Scientist: The target is an HTH marR-type domain-containing protein, possibly just one domain of it: MTSKRITEVDQSLYAVHNRLFFRLFQAGIILDRQSSKEMGVSTAHWSVLGALSREVVKQGMSFSDLTHYLGFSRQNLDGILKRLEREEYVMRNSDQQDRRIKIVQLTEKGWTYWISLQEKTYEFYRQALAGLSLDDKVAFLHLINKINQNMHTVTLQQLQQNESN

The starting binder is a nanobody: EVQLVESGGGTVQPGGSLRLSCEVSGTNFSIQILGWDRQAPGKQRELVATITNNGYLRYADSVKGRFAISRDKDKNTVYLEMNNLKPEDTAVYYCDVRGFSTKTYKVIRSWGQGTQVTVSS

Structure prediction before any mutation:
Amino acid sequence: MTSKRITEVDQSLYAVHNRLFFRLFQAGIILDRQSSKEMGVSTAHWSVLGALSREVVKQGMSFSDLTHYLGFSRQNLDGILKRLEREEYVMRNSDQQDRRIKIVQLTEKGWTYWISLQEKTYEFYRQALAGLSLDDKVAFLHLINKINQNMHTVTLQQLQQNESN
Amino acid sequence: EVQLVESGGGTVQPGGSLRLSCEVSGTNFSIQILGWDRQAPGKQRELVATITNNGYLRYADSVKGRFAISRDKDKNTVYLEMNNLKPEDTAVYYCDVRGFSTKTYKVIRSWGQGTQVTVSS
């Protein structure tokens, strides 16, 4: 009885887990497509602008700090920054303390563009979060933060080590 | 309510210096761009200098190398140091703030009442 009930619960829970991760993937795709379509900005470009706009950023962010903060590869981030530089939304400068380090800053044009996007972003959020309570939003934020933390530390070496021992 | 208080204007001889300041209060929004515009008699208002939240500086070509903008984030104050002043710098100088309110979800753009700068012999 207990073993059979545990197996049935495990199979149902496994199906829920599959749907959770599949929906997380779908949410990312839908967000990028709708952001591009409705706001004229990809999530990749939006995320760089947003990272650079944060109050804690005093004089810009290094390329390394941006890659770590956003989770992009260095090659991917370089391509995004070249586009933003061509549009004059960002620029790269040498750091005052270490001239080998490049600091990325929003230009005045980049800040103006970011400010204009915020009204569209609010309306996007209002529609995308329709029907959710404040408690729903806070709970979801907590859950996704926890899942993201766990995903960063996933390793399968334990399964290999157990077989070797 | 956003409040912008300019000070430091006055009359100076050509080649002289002045330092303008603007204190920004009424902190219901995130200030993202601070700066100075000016309007000479019979002319359109023009941008003089801006500083962004993270320190990006922009100057009009006519003042580059002579004027310096800076910000004290702790006091929400922006400064314009004006050196080697010329008669063509005579204008009313306006403090200019841009930002976004997370309470009203609106872009904020506001100017002060201005401070007169006069460069004459």
């Amino acid at each position: 009885m207990t073993s059979k009930r545990i197996t049935e619960v495990d199979q149902s829970l496994y199906a829920v887990h599959n749907r959770l991760f599949f929906r997380l993937f779908q949410a990312g795709i839908i967000l990028d497509r709708q952001s591009s379509k409705e706001m004229g900005v990809s999530t990749a470009h939006w995320s760089v602008l947003g990272a650079l706009s944060r109050e804690v950023v005093k004089q810009g962010m290094s390329f390394s700090d941006l890659t770590h903060y956003l989770g992009f590869s260095r090659q991917n981030l370089d391509g995004i920054l070249k586009r933003l530089e061509r549009e004059e939304y960002v620029m790269r400068n040498s750091d005052q303390q270490d001239r080998r380090i490049k600091i990325v800053q929003l230009t005045e044009k980049g800040w103006t563009y970011w400010i204009s996007l915020q009204e569209k972003t609010y309306e996007f959020y209002r529609q995308a979060l329709a029907g959710l309570s404040l408690d729903d939003k806070v709970a979801f934020l907590h859950l996704i933060n926890k899942i993201n933390q766990n995903m960063h530390t996933v390793t399968l070496q334990q399964l290999q080590q157990n077989e070797s021992n | 309510e956003v409040q912008l208080v300019e000070s430091g204007g006055g009359t100076v001889q050509p080649g002289g210096s002045l330092r303008l300041s603007c204190e920004v209060s009424g902190t219901n929004f995130s200030i993202q761009i601070l700066g100075w515009d000016r309007q000479a008699p019979g002319k359109q208002r023009e941008l003089v200098a801006t500083i962004t939240n993270n320190g990006y500086l922009r100057y009009a070509d006519s003042v580059k190398g002579r004027f310096a903008i800076s910000r004290d984030k702790d006091k929400n104050t922006v400064y314009l140091e004006m050196n080697n002043l010329k008669p063509e710098d005579t204008a009313v100088y306006y403090c200019d703030v841009r930002g976004f309110s997370t309470k009203t979800y609106k872009v904020i753009r506001s100017w002060g009442q201005g401070t007169q700068v006069t460069v004459s012999s």

Which site are we considering?

Colleague: A patch that takes in the target's helical residues from Glu108 to Tyr122, strand residues such as Met91 and Gln105, and a loop carrying Lys58. Numbering runs sequentially along each chain, with no antibody scheme. All structures and effects here are computed rather than measured, by comparing how well modelled interfaces score. The starting nanobody has no reliable pose, so we can't yet say what its residues touch.

Scientist: Call the best design so far the parent. What happens when we give it Gln32Glu/Phe100Leu, in CDR1 and CDR3?

Colleague: That candidate is expected to be a weaker binder. It adds a negative charge and removes an aromatic ring, but with no dependable pose, neither swap can be blamed.

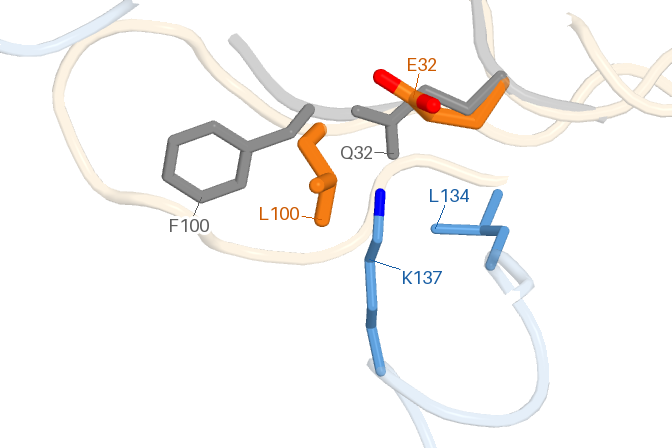
Gln32Glu/Phe100Leu with target Leu134 and Lys137, the old binder laid onto the new pose; in close-ups, old side chains are gray, new ones orange and target residues blue. Throughout, dashed lines are the polar contacts of just the one model drawn; the text follows the consensus of the predictions, so the two can differ.

Scientist: What about Gly55Asp/Tyr105Arg, which puts an acid in CDR2 and a base in CDR3?

Colleague: The pair is predicted to weaken binding. The nanobody's placement stays uncertain, so contacts offer no explanation.

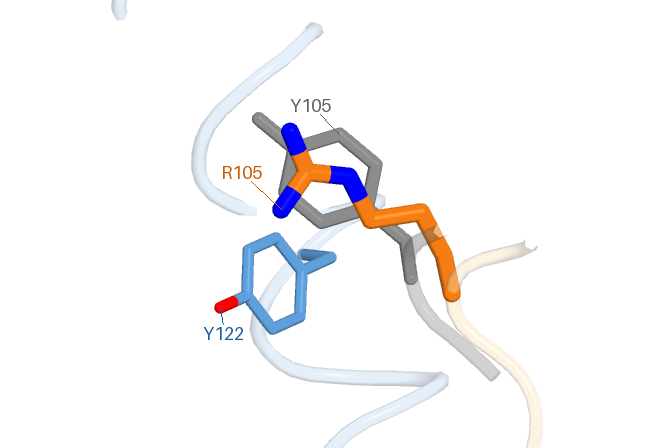
Tyr105Arg with target Tyr122.

Scientist: Ile33Asp/Arg98Phe makes a hydrophobic CDR1 position charged and a charged CDR3 position hydrophobic. How does it fare?

Colleague: It is predicted to be damaging. No clear pose emerges, and either reversal of character could be responsible.

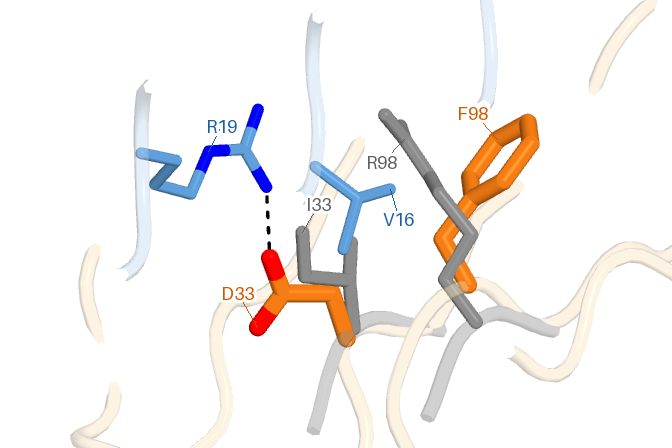
Ile33Asp/Arg98Phe with target Val16 and Arg19, the old binder laid onto the new pose.

Scientist: And Gly55Asp on its own?

Colleague: A weaker binder is expected, still without a settled pose. Glycine allows backbone angles that other residues find costly, so CDR2 may need that freedom, or the charge may be unwelcome.

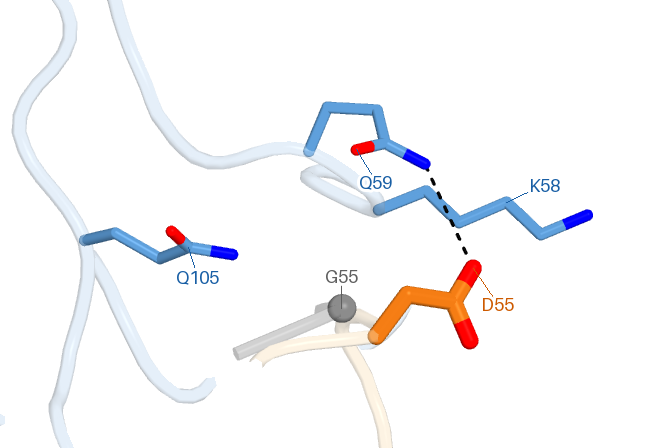
Gly55Asp with target Lys58, Gln59 and Gln105.

Scientist: Suppose we replace the two neighboring asparagines of CDR2, with Asn53Asp/Asn54His.

Colleague: That is predicted to weaken binding. One amide becomes an acid and the other a ring, but the model is too uncertain to show which matters.

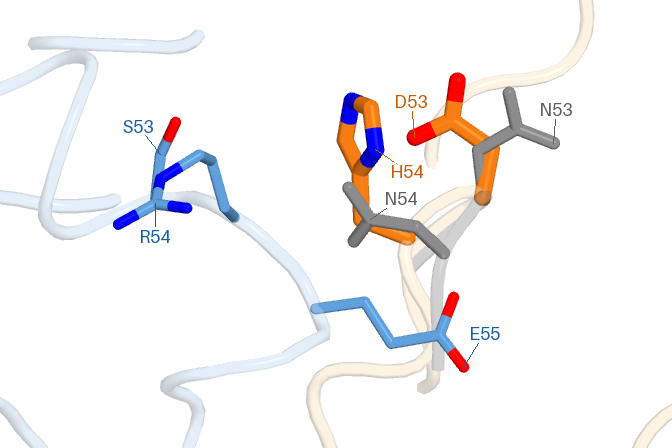
Asn53Asp/Asn54His with target Ser53, Arg54 and Glu55, the old binder laid onto the new pose.

Scientist: What does Phe100Tyr/Tyr105Asp do in CDR3?

Colleague: The swaps are predicted to be damaging, and the pose remains unresolved. Trading a ring for an acid is the bigger chemical change, though this pair doesn't isolate it. The starting design is still the parent.

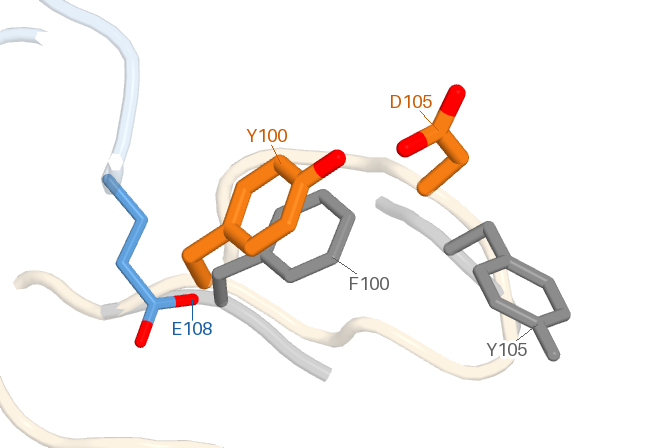
Phe100Tyr/Tyr105Asp with target Glu108.

Scientist: Thr52Val/Phe100Tyr removes a hydroxyl from CDR2 and adds one to CDR3. What comes of that?

Colleague: This candidate is expected to be a stronger binder, and it becomes the parent. It also has a credible pose: Val52 lies against the target's Glu108 and Trp111, and Tyr100 against the target's Ile115 and Gln118. Valine is shaped like threonine but nonpolar, which plausibly suits a tryptophan ring. The two swaps share the credit.

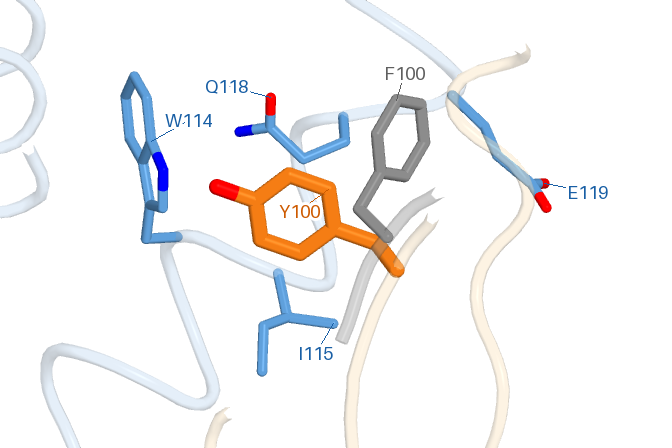
Phe100Tyr with target Trp114, Ile115, Gln118 and Glu119.

Scientist: The binder's Ser30, in CDR1, and Thr102, in CDR3, make no consistent contact with the target. What about Ser30Arg/Thr102Lys?

Colleague: They are predicted to weaken binding sharply, and the pose is no longer reliable. Lost side-chain contacts can't explain it. Two long, positive side chains might disturb the loops or the overall charge balance.

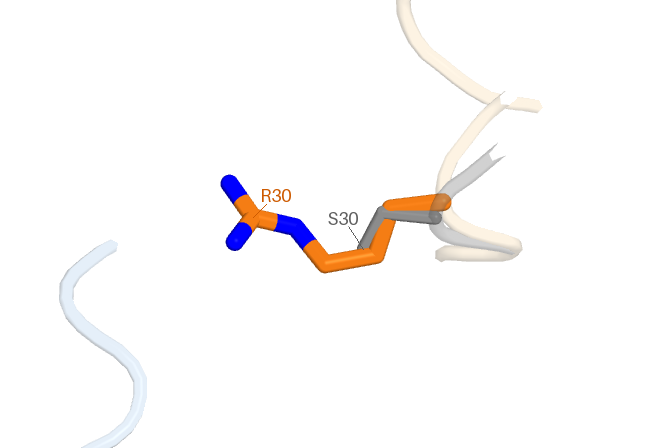
Ser30Arg, with the variant laid onto the earlier design's pose and no target residue near enough to draw.

Scientist: Consider Asn28Ser/Gln32Asn in CDR1. Asn28 has no regular partner, while Gln32 rests on the target's Trp111 and Ile115.

Colleague: Expect a much weaker binder, with no trustworthy pose. Asparagine keeps glutamine's amide but is one carbon shorter, which might spoil the fit. The swap at 28 could equally be altering the loop.

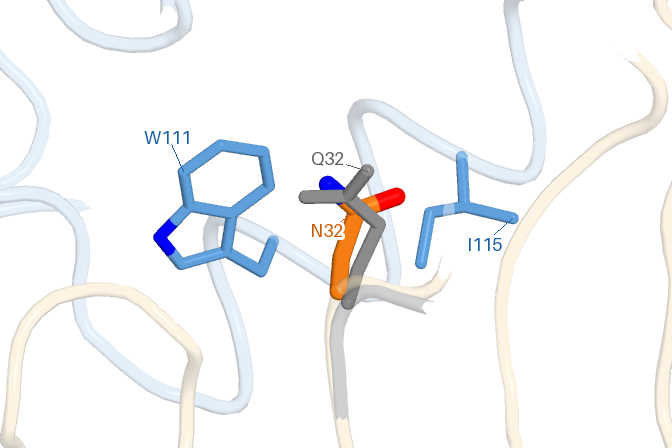
Gln32Asn with target Trp111 and Ile115.

Scientist: Gln32Leu/Tyr100Ile makes both positions aliphatic. Gln32 has those same partners, and Tyr100 touches the target's Ile115 and Gln118. Does it suit them?

Colleague: It is predicted to be very damaging, and the model loses its hold on the pose. Position 32 may need its polar tip, or isoleucine, which branches next to the backbone, may fit badly at 100. Hydrophobicity alone doesn't seem to be enough.

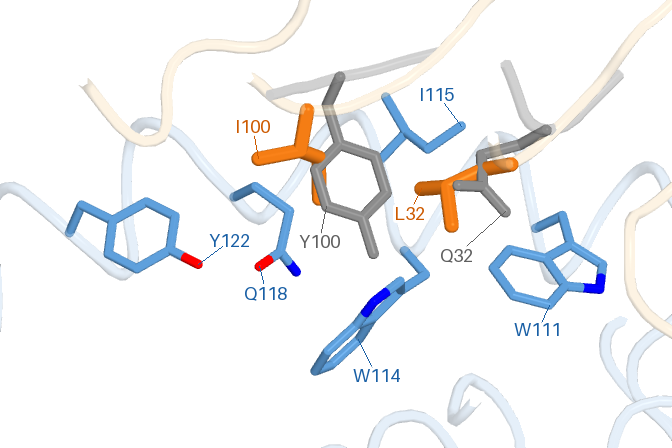
Gln32Leu/Tyr100Ile with target Trp111, Trp114, Ile115, Gln118 and Tyr122.

Scientist: Val52Leu/Tyr105Trp enlarges two side chains. Val52 meets the target's Glu108 and Trp111, and the binder's Tyr105 lies along the target's Gln118 and Tyr122. What is the effect?

Colleague: A large loss of binding is predicted, and the placement becomes uncertain. One or both positions may lack room for extra bulk.

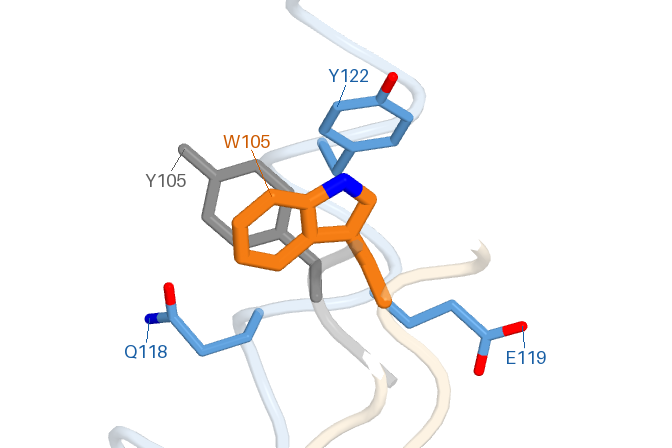
Tyr105Trp with target Gln118, Glu119 and Tyr122.

Scientist: Take Asn54Tyr/Tyr105Met. What does Asn54 do in the parent?

Colleague: It sits against the target's Lys58 and Gln105. Its backbone hydrogen-bonds to that glutamine, and its side chain to the backbone of target Leu106. The binder's Tyr105, as before, covers the target's Gln118 and Tyr122.

Scientist: And with both replaced?

Colleague: The candidate is expected to be a far weaker binder, without a dependable pose. Tyrosine is unlikely to reproduce the short amide's bond, and methionine offers no flat ring. Either could account for it.

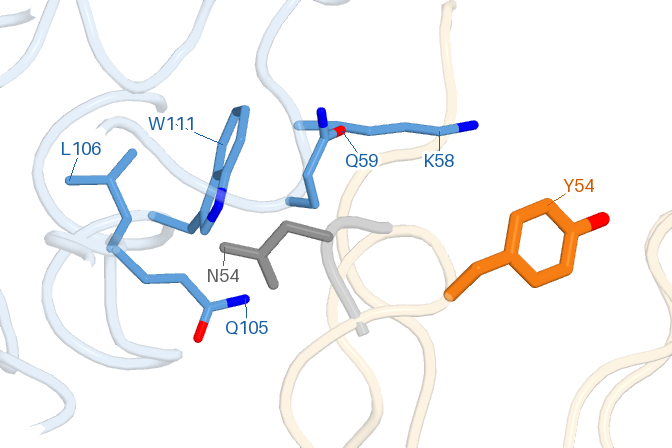
Asn54Tyr with target Lys58, Gln59, Gln105, Leu106 and Trp111, the variant laid onto the earlier design's pose.

Scientist: Histidine can also make hydrogen bonds. How does Asn54His alone do among those same partners?

Colleague: It is predicted to weaken binding severely, leaving no clear pose. This time the effect belongs to one position. The likely reason is that bonding to a target backbone needs exact geometry, which a small amide supplies and a ring doesn't. That fits the earlier candidates with histidine or tyrosine here.

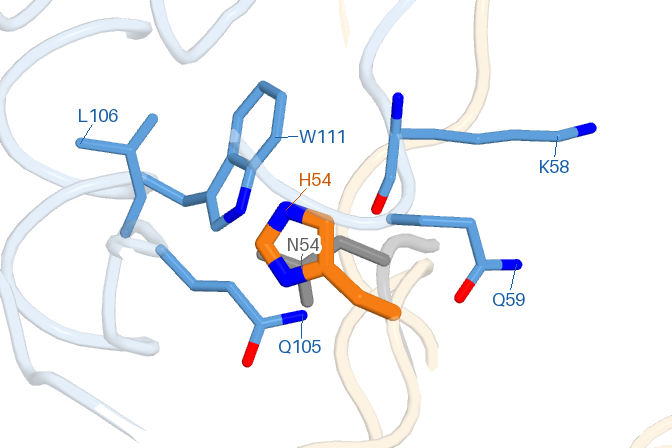
Asn54His with target Lys58, Gln59, Gln105, Leu106 and Trp111.

Scientist: In CDR3, Val107 touches the target's Ile115 and Glu119, and its backbone hydrogen-bonds to that glutamate. What does Val107Ala do?

Colleague: It is predicted to strengthen binding, and this candidate is the new parent. Ala107 only grazes Ile115, but contacts appear elsewhere. The binder's Tyr105 forms a backbone-to-backbone hydrogen bond with target Glu119, the binder's Lys106 rests against that same residue, and Thr50 in CDR2 hydrogen-bonds to target Glu108. A smaller side chain probably lets the loops settle better against the helix.

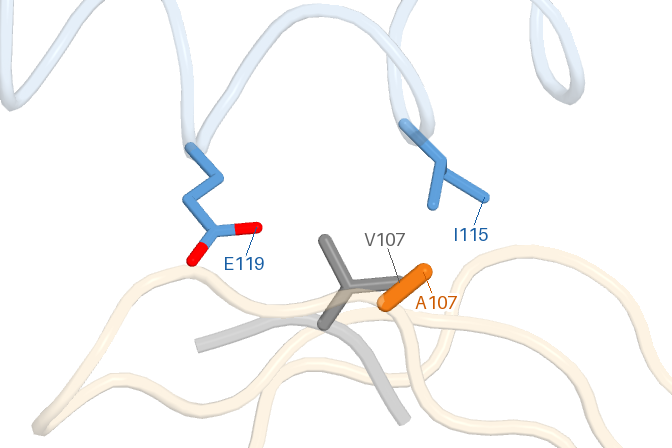
Val107Ala with target Ile115 and Glu119.

Scientist: What about Gln32Asn/Ala107Val? Gln32 is still on the target's Trp111 and Ile115, and Ala107 just brushes the latter.

Colleague: This one is expected to be a weaker binder. The pose holds, with Asn32 keeping both partners and Val107 pressing on Ile115. Restoring valine undoes a favorable swap, which could explain the loss without any help from Asn32. More contact at one residue needn't improve the whole interface.

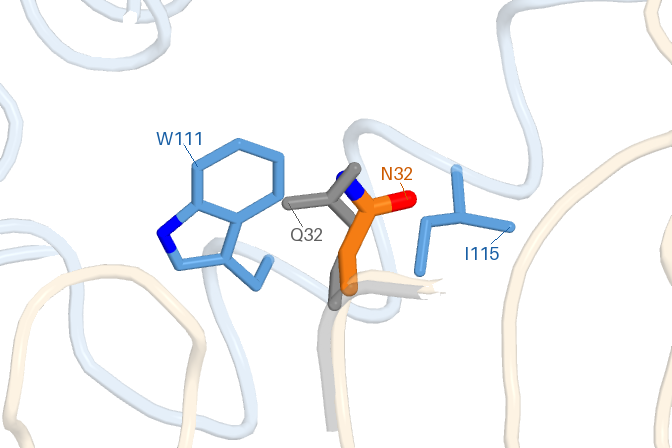
Gln32Asn with target Trp111 and Ile115.

Scientist: Asn53Gln/Tyr100Leu changes a CDR2 residue with no lasting contact, plus the ring lying on the target's Ile115 and Gln118. Where does that leave us?

Colleague: The pair is predicted to be advantageous and carries forward into the parent. Gln53 reaches target Trp111, and Leu100 keeps both of tyrosine's partners. The binder's Asn54 also gains contact with Trp111, while Gln32 trades packing on it for a hydrogen bond. In return, the binder's Ile33 leaves target Glu108, and its Lys106 loses a salt bridge to target Glu119.

Closer engagement of the tryptophan may outweigh those losses, though neither swap is isolated. Leucine at 100 also appeared in a weaker candidate, beside Glu32, so its value has to be read in context.

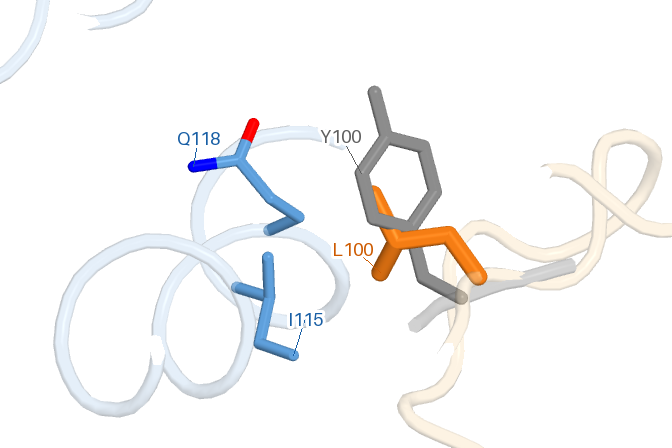
Tyr100Leu with target Ile115 and Gln118.

Scientist: Thr50 touches and hydrogen-bonds to the target's Glu108, and Ala107 still skims the target's Ile115. How does Thr50Tyr/Ala107Pro fare?

Colleague: It is predicted to be highly damaging, and the pose becomes unreliable. Tyrosine carries its hydroxyl much farther out than threonine does, while proline restricts the backbone and removes its hydrogen-bond donor. Either could upset the fit.

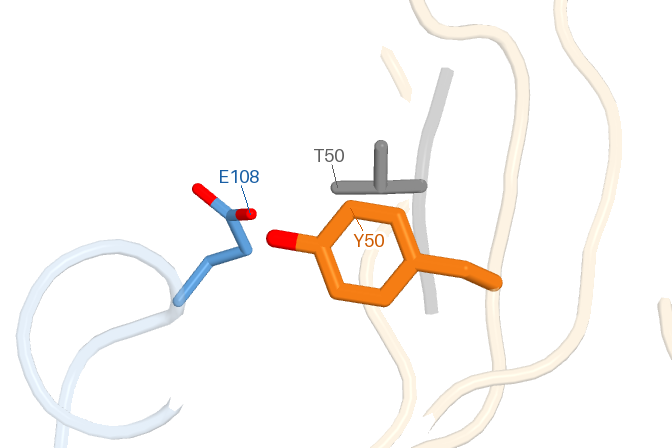
Thr50Tyr with target Glu108.

Scientist: In CDR3, Arg98 forms a salt bridge with the target's Glu108 and a hydrogen bond with its Thr112. Thr104 only brushes the target's Glu119 and Tyr122. What about Arg98Lys/Thr104Val?

Colleague: A much weaker binder is expected, with no convincing pose. Lysine keeps the charge but lacks arginine's broad, branched tip, so it may be unable to serve two partners at once. A contribution from Val104 can't be excluded.

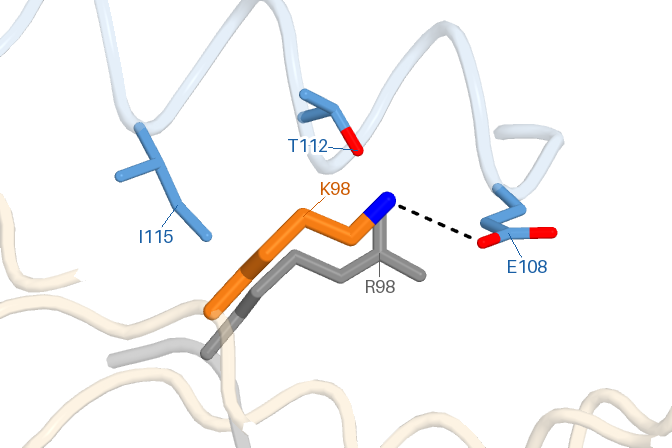
Arg98Lys with target Glu108, Thr112 and Ile115.

Scientist: So which design is best overall?

Colleague: The current parent, which differs from the start by Thr52Val/Asn53Gln/Phe100Leu/Val107Ala. It is expected to be a far stronger binder than the start, although confidence in its modelled interface is only moderate. Its sequence is: EVQLVESGGGTVQPGGSLRLSCEVSGTNFSIQILGWDRQAPGKQRELVATIVQNGYLRYADSVKGRFAISRDKDKNTVYLEMNNLKPEDTAVYYCDVRGLSTKTYKAIRSWGQGTQVTVSS

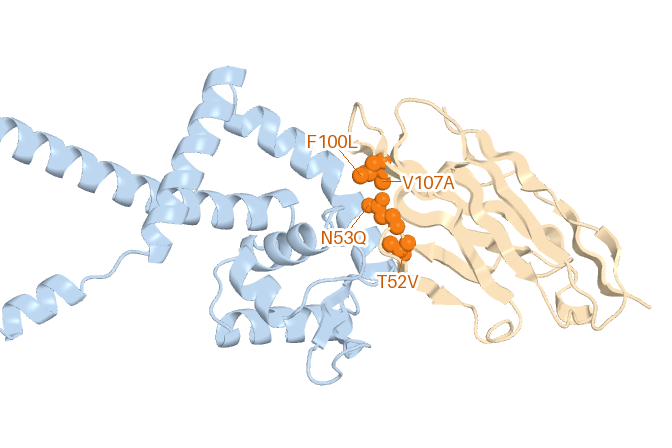
The whole final complex, with the target pale blue, the binder pale orange and the side chains that differ from the start as orange spheres.

Scientist: What does this target want from a binder?

Colleague: The predictions favor surrounding two neighboring target residues, Glu108 and Trp111. The glutamate takes salt bridges from the binder's Arg58 and Arg98 and a hydrogen bond from Thr50. The tryptophan takes nonpolar packing from Ile33 and Val52, contact from Gln53 and Asn54, and a hydrogen bond from Gln32.

On one side, the binder's Asn54 supplies a small amide for the backbone of target Leu106, and its Tyr56 covers the target's Met91, Gln105, Thr107 and Glu108. On the other, CDR3 follows the helix, with Leu100 against target Ile115 and Gln118, the ring of binder Tyr105 against target Gln118 and Tyr122, and a small alanine at binder position 107.

The clearest things to avoid, each seen as a single swap, are histidine at binder position 54, valine at 107 and, in the starting design, aspartate at 55. Paired swaps also argue, less firmly, against enlarging 50 or 52, replacing Gln32, Arg98 or Tyr105, and adding positive charge at 30 and 102. The framework's Lys73 sits near target Lys58, a possible repulsion that no candidate tests. Overall, the predictions favor compact side chains with well-placed polar groups over added bulk.